The target is the preprotein translocase subunit SecB.

Target sequence: MDFDKDKYKKLIKDVKIMNILLKELKIDDVKLPNKDNEDVQVELTYKCENFNSVNDIIEFYPLFNISVLKNKDVFVNIEFTLRAIYEIEDLKSYDQVYIAEFIDRNIPVNVWPYAREIISSLTTRIGYPALVIDPFKRS

Starting nanobody, numbered sequentially like the target: QVQLVESGGGLVQPGGRLRLSCAASGFSGSIPYMQWYRQSPGTERELVAAILTASGTTDYGDSVKGRFTISRDNAKTTVYLEMNSLKPEDTATYYCSAFKFSRFYWGRGTQVTVSS

This is the structural model for those sequences.
């Protein structure tokens, strides 16, 4: 049970983002927005609970779920999964704790801009004002 | 407050079984990595089992492979250690650990004693 900060710095120094792609998208129960005088609540959830790797290539599958609600009624639900593809030099040399740190610390920072753009463009496409999500916060 | 609470320890005969639980609370967001360590008096802590909760990938110490199984609940806030075919050398205090925010958090431990 060791986490070597210098070994993690090496992982980060040598990592390359190969691509960040849309893997799956689902939009459910789209209701047209009422006029501007409507109070809505937006709920965003994020998780990254899966990856696959071959040699030094590792792919993660961040999942985003966004719901727009009024008085607990769901007006739209958007769910999408990204495919975040990285090359990590000498991947097999890293114990699982380094992968855990990468998932917790780095993946959300890398994918948030893509999710922000996707959410903004999709909400506009379905007749809502562009929804701009807050910055990622590692609390 | 961040908290890890172990339970399920006790006295058991050789060849017996126990199930340990570790409930995590007070963490914001998911916990990507959880572990069980054990320590006997006069020794250093040794890894028993670990789970990368994001994927379900597991790892085990050599002395427990094939006898112990780590798992997690659907909410990924509790991890379990299923201990089978227990031996006197498994006698130790078992500690739960979580890795998040670039650091390890530890529970208080639960005692497992394997004796005739």
């Amino acid at each position: 049970m060791d986490f070597d900060k210098d070994k993690y710095k090496k992982l980060i120094k040598d990592v390359k983002i190969m691509n960040i792609l849309l893997k799956e998208l689902k939009i459910d129960d789209v209701k047209l927005p009422n006029k501007d005088n409507e109070d809505v609540q937006v709920e965003l959830t994020y998780k990254c609970e899966n990856f696959n790797s071959v040699n030094d290539i590792i792919e993660f599958y961040p999942l985003f779920n966004i719901s727009v609600l009024k008085n607990k009624d769901v007006f739209v639900n958007i769910e999408f999964t990204l495919r975040a593809i990285y090359e990590i030099e000498d991947l097999k040399s890293y114990d699982q704790v380094y992968i855990a740190e990468f998932i917790d610390r780095n993946i959300p920072v890398n994918v948030w801009p893509y999710a922000r753009e996707i959410i903004s463009s999709l909400t506009t496409r379905i007749g809502y004002p562009a929804l701009v999500i807050d910055p990622f916060k590692r609390s | 407050q961040v908290q890890l609470v172990e339970s399920g320890g006790g006295l058991v005969q050789p060849g017996g079984r126990l199930r340990l639980s570790c409930a995590a609370s007070g963490f914001s967001g998911s916990i990507p990595y959880m572990q069980w360590y054990r320590q006997s008096p006069g020794t250093e802590r040794e890894l028993v089992a670990a789970i990368l909760t994001a994927s379900g990938t597991t790892d085990y110490g050599d002395s427990v492979k094939g006898r112990f199984t780590i798992s997690r609940d659907n909410a990924k806030t509790t991890v379990y250690l299923e201990m089978n075919s227990l031996k006197p050398e498994d006698t130790a205090t078992y500690y739960c650990s979580a890795f998040k925010f670039s650091r390890f958090y530890w529970g208080r431990g639960t005692q497992v004693t394997v004796s005739s």

Nothing here has been tested in the laboratory: all structures and effects on binding are computed predictions.

## Tyrosine at 101

What does tyrosine do in place of the binder's Phe101, a CDR3 residue resting against the target's Ser139?

The variant performs on a par with the starting nanobody in silico, so the start remains the working design. Tyrosine keeps the Ser139 contact and adds a backbone hydrogen bond with the target's Asp104, while binder Leu52 picks up target Gln96. These additions bring no clear benefit.

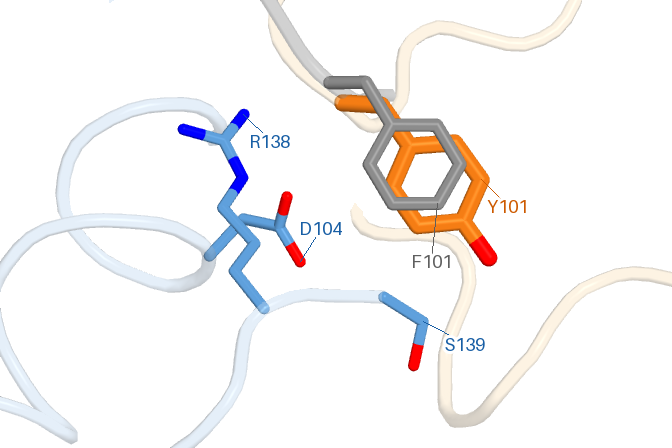
Tyrosine (orange) in place of binder Phe101 (gray), with target Asp104, Arg138 and Ser139 (blue). Only one of the repeated predictions is pictured each time, with dashes for its possible hydrogen bonds; a bond that most other predictions lack is treated as absent in the text.

## Leucine at 32

The binder's Pro32, in CDR1, lies against Ala100 and Asp104 of a target helix. How does leucine fare in its place?

It outperforms the start in silico and enters the working design. Leucine keeps Ala100, gives up Asp104 and reaches the target's Glu49 and Ile103. Binder Ser30 gains a hydrogen bond to Glu49, although Tyr33 and Leu52 lose touch with Ala100. The longer side chain probably covers the nonpolar Ala100 and Ile103 patch better.

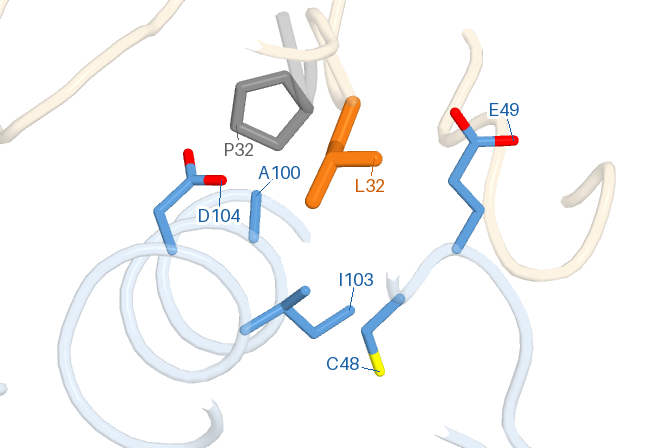
Leucine in place of Pro32, with target Glu49, Ala100, Ile103 and Asp104.

## Glycine at 30, isoleucine at 52

What follows from glycine in place of Ser30 and isoleucine in place of Leu52? The serine hydrogen-bonds to target Glu49, and the CDR2 leucine contacts target Phe51 and Gln96.

This pair underperforms the working design in silico and is dropped. No reliable binding pose emerges. Glycine removes a hydroxyl and isoleucine branches closer to the backbone, so either could be responsible.

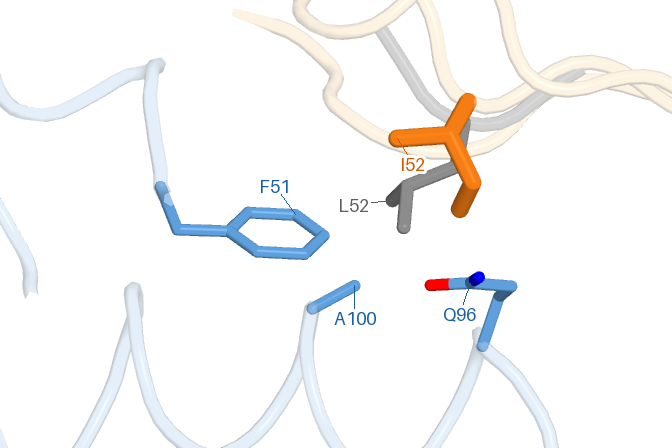
Isoleucine in place of Leu52, with target Phe51, Gln96 and Ala100.

## Glutamate at 52

Leu52 touches the target's Phe51 and Gln96, with a backbone hydrogen bond to the latter. What happens with glutamate in its place?

The variant underperforms by a wide margin in silico, and its position on the target is uncertain. A carboxylate beside the Phe51 ring would probably lose water without gaining a charged partner. Leucine stays.

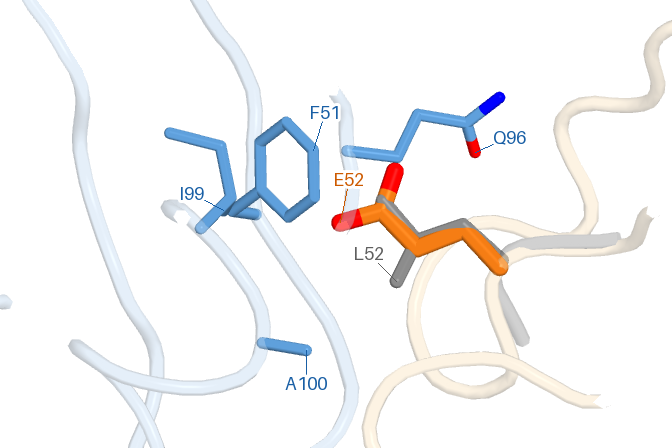
Glutamate in place of Leu52, overlaid on the earlier pose, with target Phe51, Gln96, Ile99 and Ala100.

## Valine at 104

The binder's Phe104, in CDR3, meets Met1 and Asp2 at the target's N-terminus, along with Val97. How does valine do in place of it?

In silico it underperforms severely and is set aside. The model cannot place this variant with confidence. Valine is hydrophobic too, but may be too short to span these residues.

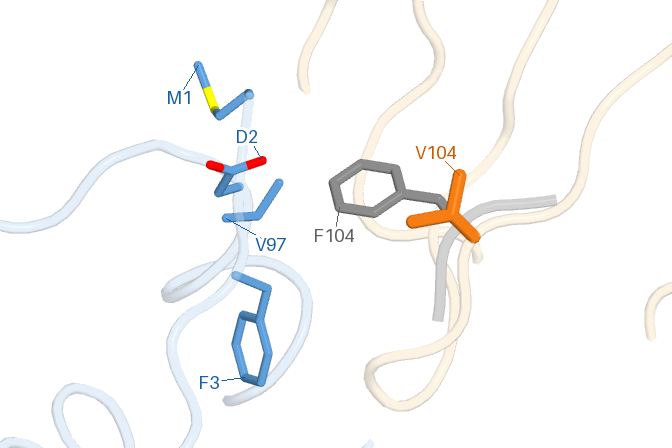
Valine in place of Phe104, overlaid on the earlier pose, with target Met1, Asp2, Phe3 and Val97.

## Methionine at 52

What about methionine in place of Leu52, which lies against the target's Phe51 and Gln96?

Methionine outperforms leucine in silico and joins the working design. It touches the same two residues, while the backbone hydrogen bond to Gln96 disappears, as does binder Thr57's contact with that residue. The contacts do not explain the gain, though a flexible, unbranched, nonpolar chain may fit more comfortably beside Phe51.

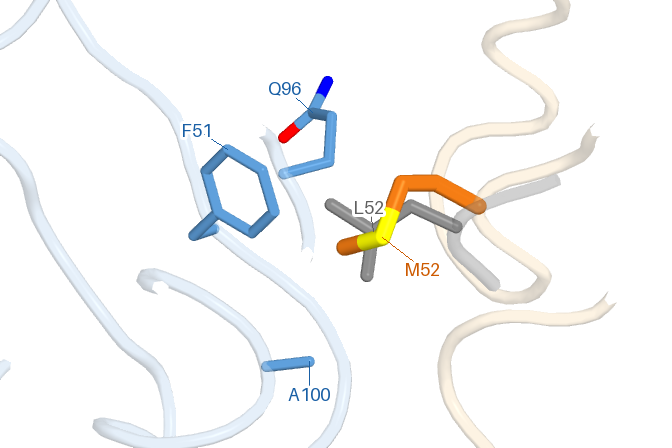
Methionine in place of Leu52, with target Phe51, Gln96 and Ala100.

## Tyrosine at 102

Ser102 in CDR3 touches target Phe3 and hydrogen-bonds to target Glu101 through both backbone and side chain. What is the effect of tyrosine in its place?

The result is a variant that greatly underperforms in silico, with no dependable pose, so serine stays. Tyrosine carries its hydroxyl much farther from the backbone, which probably breaks the short link to Glu101 and crowds the site.

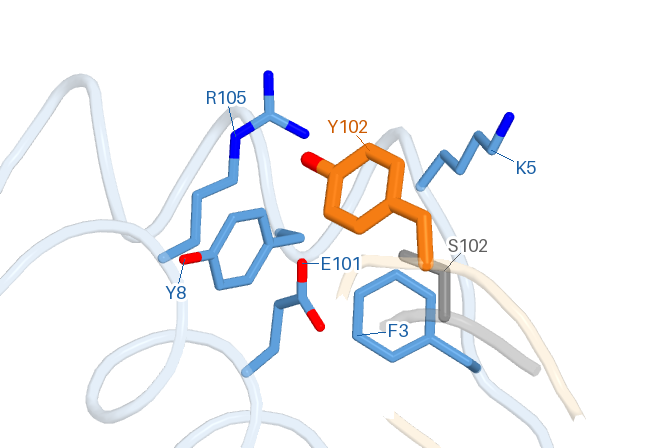
Tyrosine in place of Ser102, with target Phe3, Glu101 and Arg105.

## Proline at 32, valine at 99

How does the binder respond to proline in place of Leu32 and valine in place of Phe99? The leucine contacts target Glu49, Ala100 and Ile103, and the CDR3 phenylalanine contacts target Phe3, Val97 and Glu101.

It underperforms heavily in silico, and neither substitution is kept. No convincing complex is predicted. Proline undoes an earlier gain but allowed a pose in the starting nanobody, which casts suspicion on valine without isolating it.

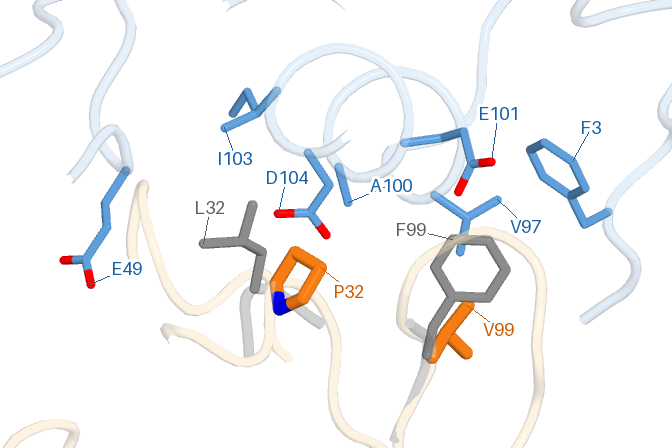
Proline in place of Leu32 and valine in place of Phe99, overlaid on the earlier pose, with target Phe3, Glu49, Val97, Ala100 and Ile103.

## Lysine at 101

In the current working design, Phe101 lies against the target's Asp104, Arg105 and Arg138. What does lysine do in its place?

Lysine underperforms phenylalanine by a long way in silico and is discarded. The pose becomes uncertain. Although lysine could pair with Asp104, it would trade a flat ring for a positive charge near two arginines, a likely source of repulsion.

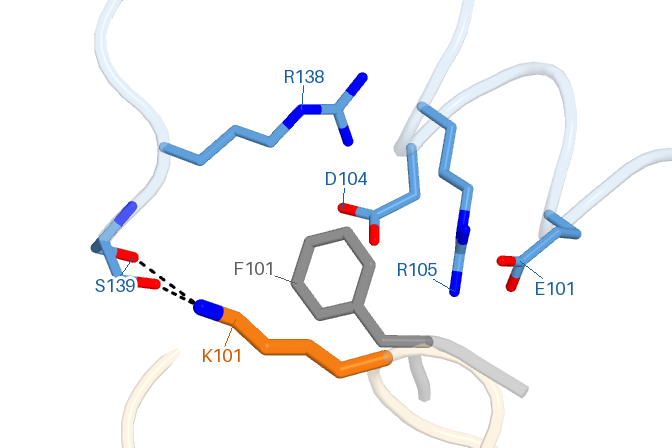
Lysine in place of Phe101, with target Asp104, Arg105 and Arg138.

## Leucine at 52, aspartate at 104

Binder Met52 contacts target Phe51 and Gln96, and binder Phe104 contacts target Met1, Asp2 and Val97. What comes of leucine in place of Met52 with aspartate in place of Phe104?

Together they underperform badly in silico, leaving the working design unchanged. The model finds no trustworthy pose. Leucine was workable earlier, so aspartate is the likelier main cause: it removes a ring and brings negative charge near Asp2.

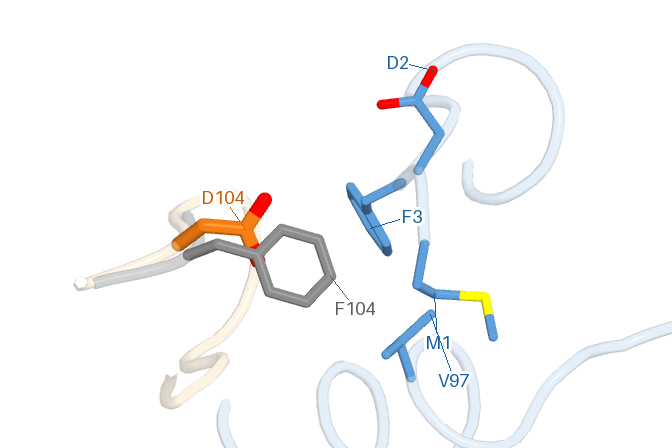
Aspartate in place of Phe104, overlaid on the earlier pose, with target Met1, Asp2, Phe3 and Val97.

## Tyrosine at 28, arginine at 101

What happens with tyrosine in place of Ser28 and arginine in place of Phe101? The CDR1 serine hydrogen-bonds to target Ser139, and the phenylalanine rests on target Asp104, Arg105 and Arg138.

The variant underperforms in silico and is not carried forward. Tyrosine only grazes the target's Lys137 and Ser139, and the new arginine sits close to the like charge of Arg138. The lost hydrogen bond, the repulsion or both may outweigh the contacts that CDR2 gains with target Phe51 and Ala100.

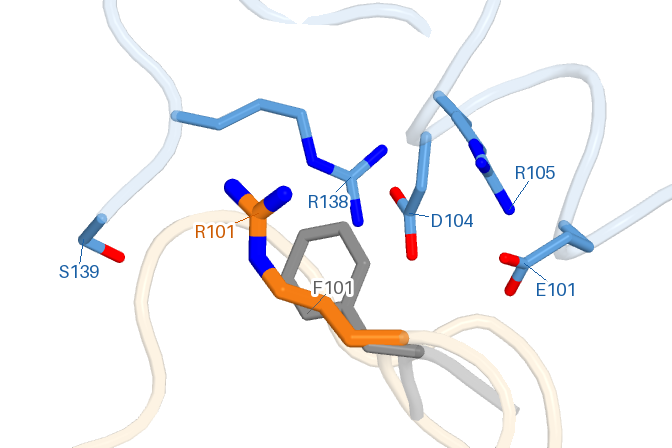
Arginine in place of Phe101, with target Asp104, Arg105 and Arg138.

## Tyrosine at 54, asparagine at 99

Ala54 in CDR2 touches the target's Glu49 and Asn50, while Phe99 meets its Phe3, Val97 and Glu101. How do tyrosine in place of Ala54 and asparagine in place of Phe99 fare?

In silico the pair underperforms sharply, yields no reliable pose and is dropped. Tyrosine might crowd the target's loop, and the small, polar asparagine might leave Phe3 and Val97 uncovered. Their effects cannot be separated here.

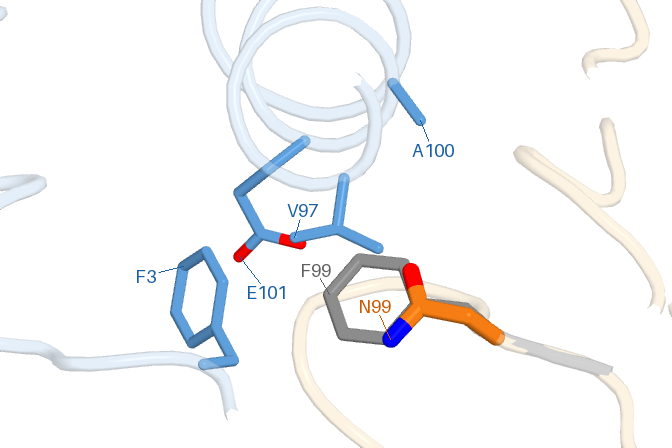
Asparagine in place of Phe99, overlaid on the earlier pose, with target Phe3, Val97 and Glu101.

## Methionine at 104

What does methionine do in place of the binder's Phe104, which contacts target Met1, Asp2 and Val97?

It underperforms the working design by a large margin in silico, so phenylalanine remains. The binder's placement is again uncertain. Since both valine and the longer methionine fall short, this site probably needs the broad, rigid shape of a ring as well as nonpolar character.

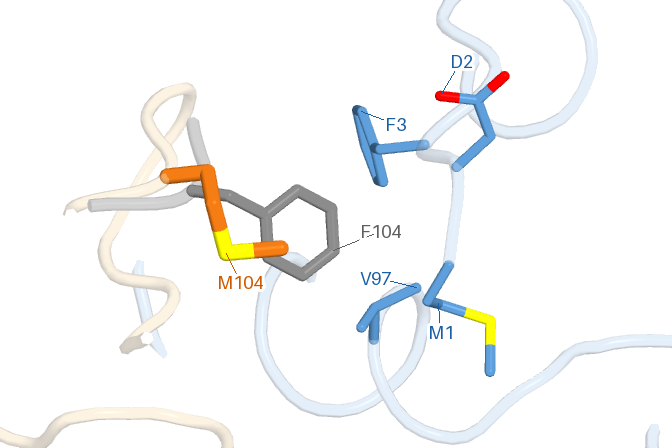
Methionine in place of Phe104, overlaid on the earlier pose, with target Met1, Asp2, Phe3 and Val97.

## Tyrosine at 101, glutamate at 103

Phe101 contacts target Asp104, Arg105 and Arg138, whereas the binder's Arg103, also in CDR3, has no consistent partner on the target. What follows from tyrosine in place of Phe101 and glutamate in place of Arg103?

This combination outperforms the working design in silico, and both substitutions are kept. Tyrosine holds the same three contacts, glutamate makes no lasting ones, and binder Ser28 loses its hydrogen bond to Ser139. The contacts leave the gain unexplained. Reversing the charge at 103 might suit the target's nearby arginines, but tyrosine was tried alone only in a different background, so neither substitution can take the credit.

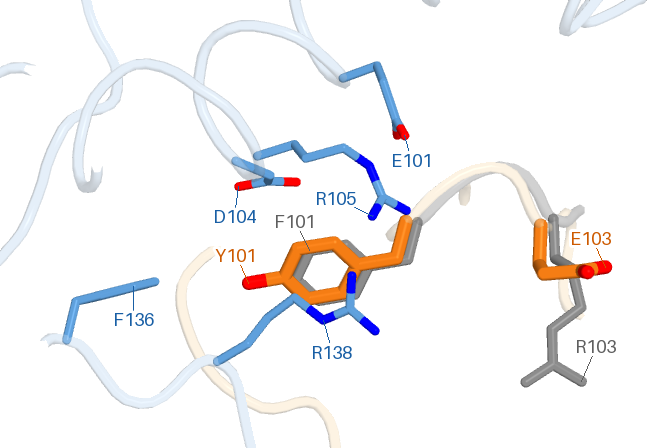
Tyrosine in place of Phe101 and glutamate in place of Arg103, with target Asp104, Arg105 and Arg138.

## Valine at 99

Phe99 still sits against the target's Phe3, Val97 and Glu101. How does valine in its place fare as a single substitution?

The variant underperforms drastically in silico and is rejected. Valine alone is enough to leave the model without a credible pose, probably because it cannot fill the space that the ring occupies between Phe3 and Val97.

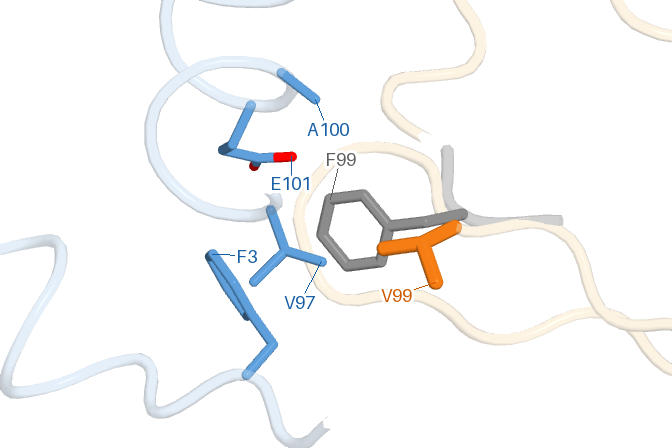
Valine in place of Phe99, overlaid on the earlier pose, with target Phe3, Val97 and Glu101.

## Isoleucine at 54

The binder's Ala54 now touches only target Glu49. What is the effect of isoleucine in its place?

Isoleucine outperforms alanine in silico and becomes part of the working design. It keeps Glu49 and reaches target Phe51, while binder Met52 gains Ile99 and Ala100 and Ser28 regains its hydrogen bond to Ser139. Binder Leu32 and Lys76 lose their contacts with Glu49, the latter a salt bridge, and Phe104 loses Val97. Fuller nonpolar packing around Phe51 probably outweighs these losses.

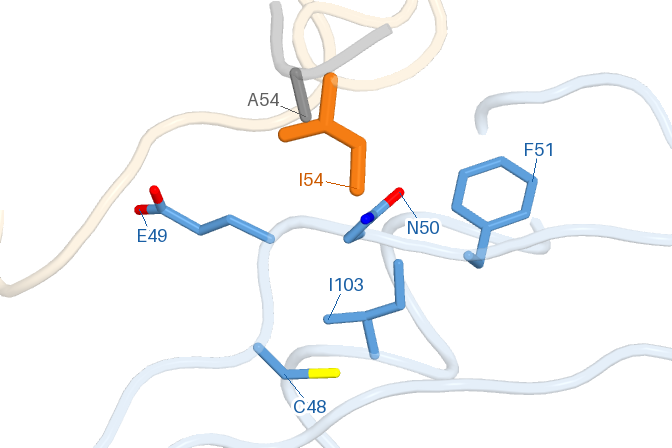
Isoleucine in place of Ala54, with target Glu49, Asn50 and Phe51.

## Tyrosine at 99

What happens with tyrosine in place of Phe99, whose ring contacts target Phe3, Val97 and Glu101?

Tyrosine underperforms markedly in silico, a large loss, and phenylalanine stays. No pose is predicted with confidence. The only addition is a hydroxyl, which suggests a snug, largely nonpolar site with no room or partner for it.

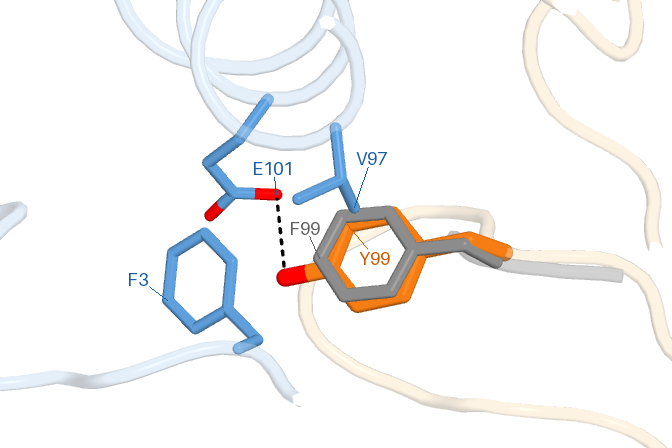
Tyrosine in place of Phe99, with target Phe3, Val97 and Glu101.

## What the predictions favor

The best design carries Leu32, Met52, Ile54, Tyr101 and Glu103. It far outperforms the start in silico, though its predicted interface is only moderately certain.

Final sequence: QVQLVESGGGLVQPGGRLRLSCAASGFSGSILYMQWYRQSPGTERELVAAIMTISGTTDYGDSVKGRFTISRDNAKTTVYLEMNSLKPEDTATYYCSAFKYSEFYWGRGTQVTVSS

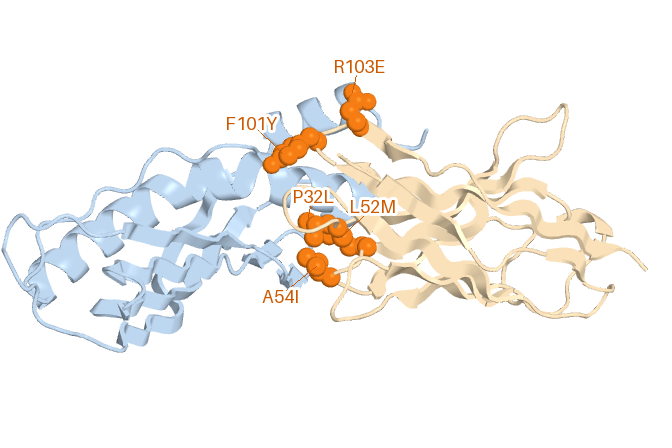
The final complex, with the target pale blue, the binder pale orange and the substituted side chains as orange spheres.

The predictions favor phenylalanine at binder positions 99 and 104, covering the target's N-terminal residues and Val97. Every replacement tried at either position comes with a large loss, even tyrosine at 99. They also favor moderately sized nonpolar side chains in CDR1 and CDR2: leucine at 32 against target Ala100 and Ile103, and methionine at 52 and isoleucine at 54 around target Phe51.

Among the polar contacts, the model favors a small serine at 102 bonding to target Glu101. Binder Lys100 keeps its salt bridge to target Asp104, though it is never varied. Position 101 suits an uncharged aromatic ring beside the target's Arg105 and Arg138, and glutamate at 103 has support only alongside Tyr101. The predictions argue against positive charge at 101, negative charge at 52, a bulky ring at 102 and any loss of the phenylalanines at 99 and 104.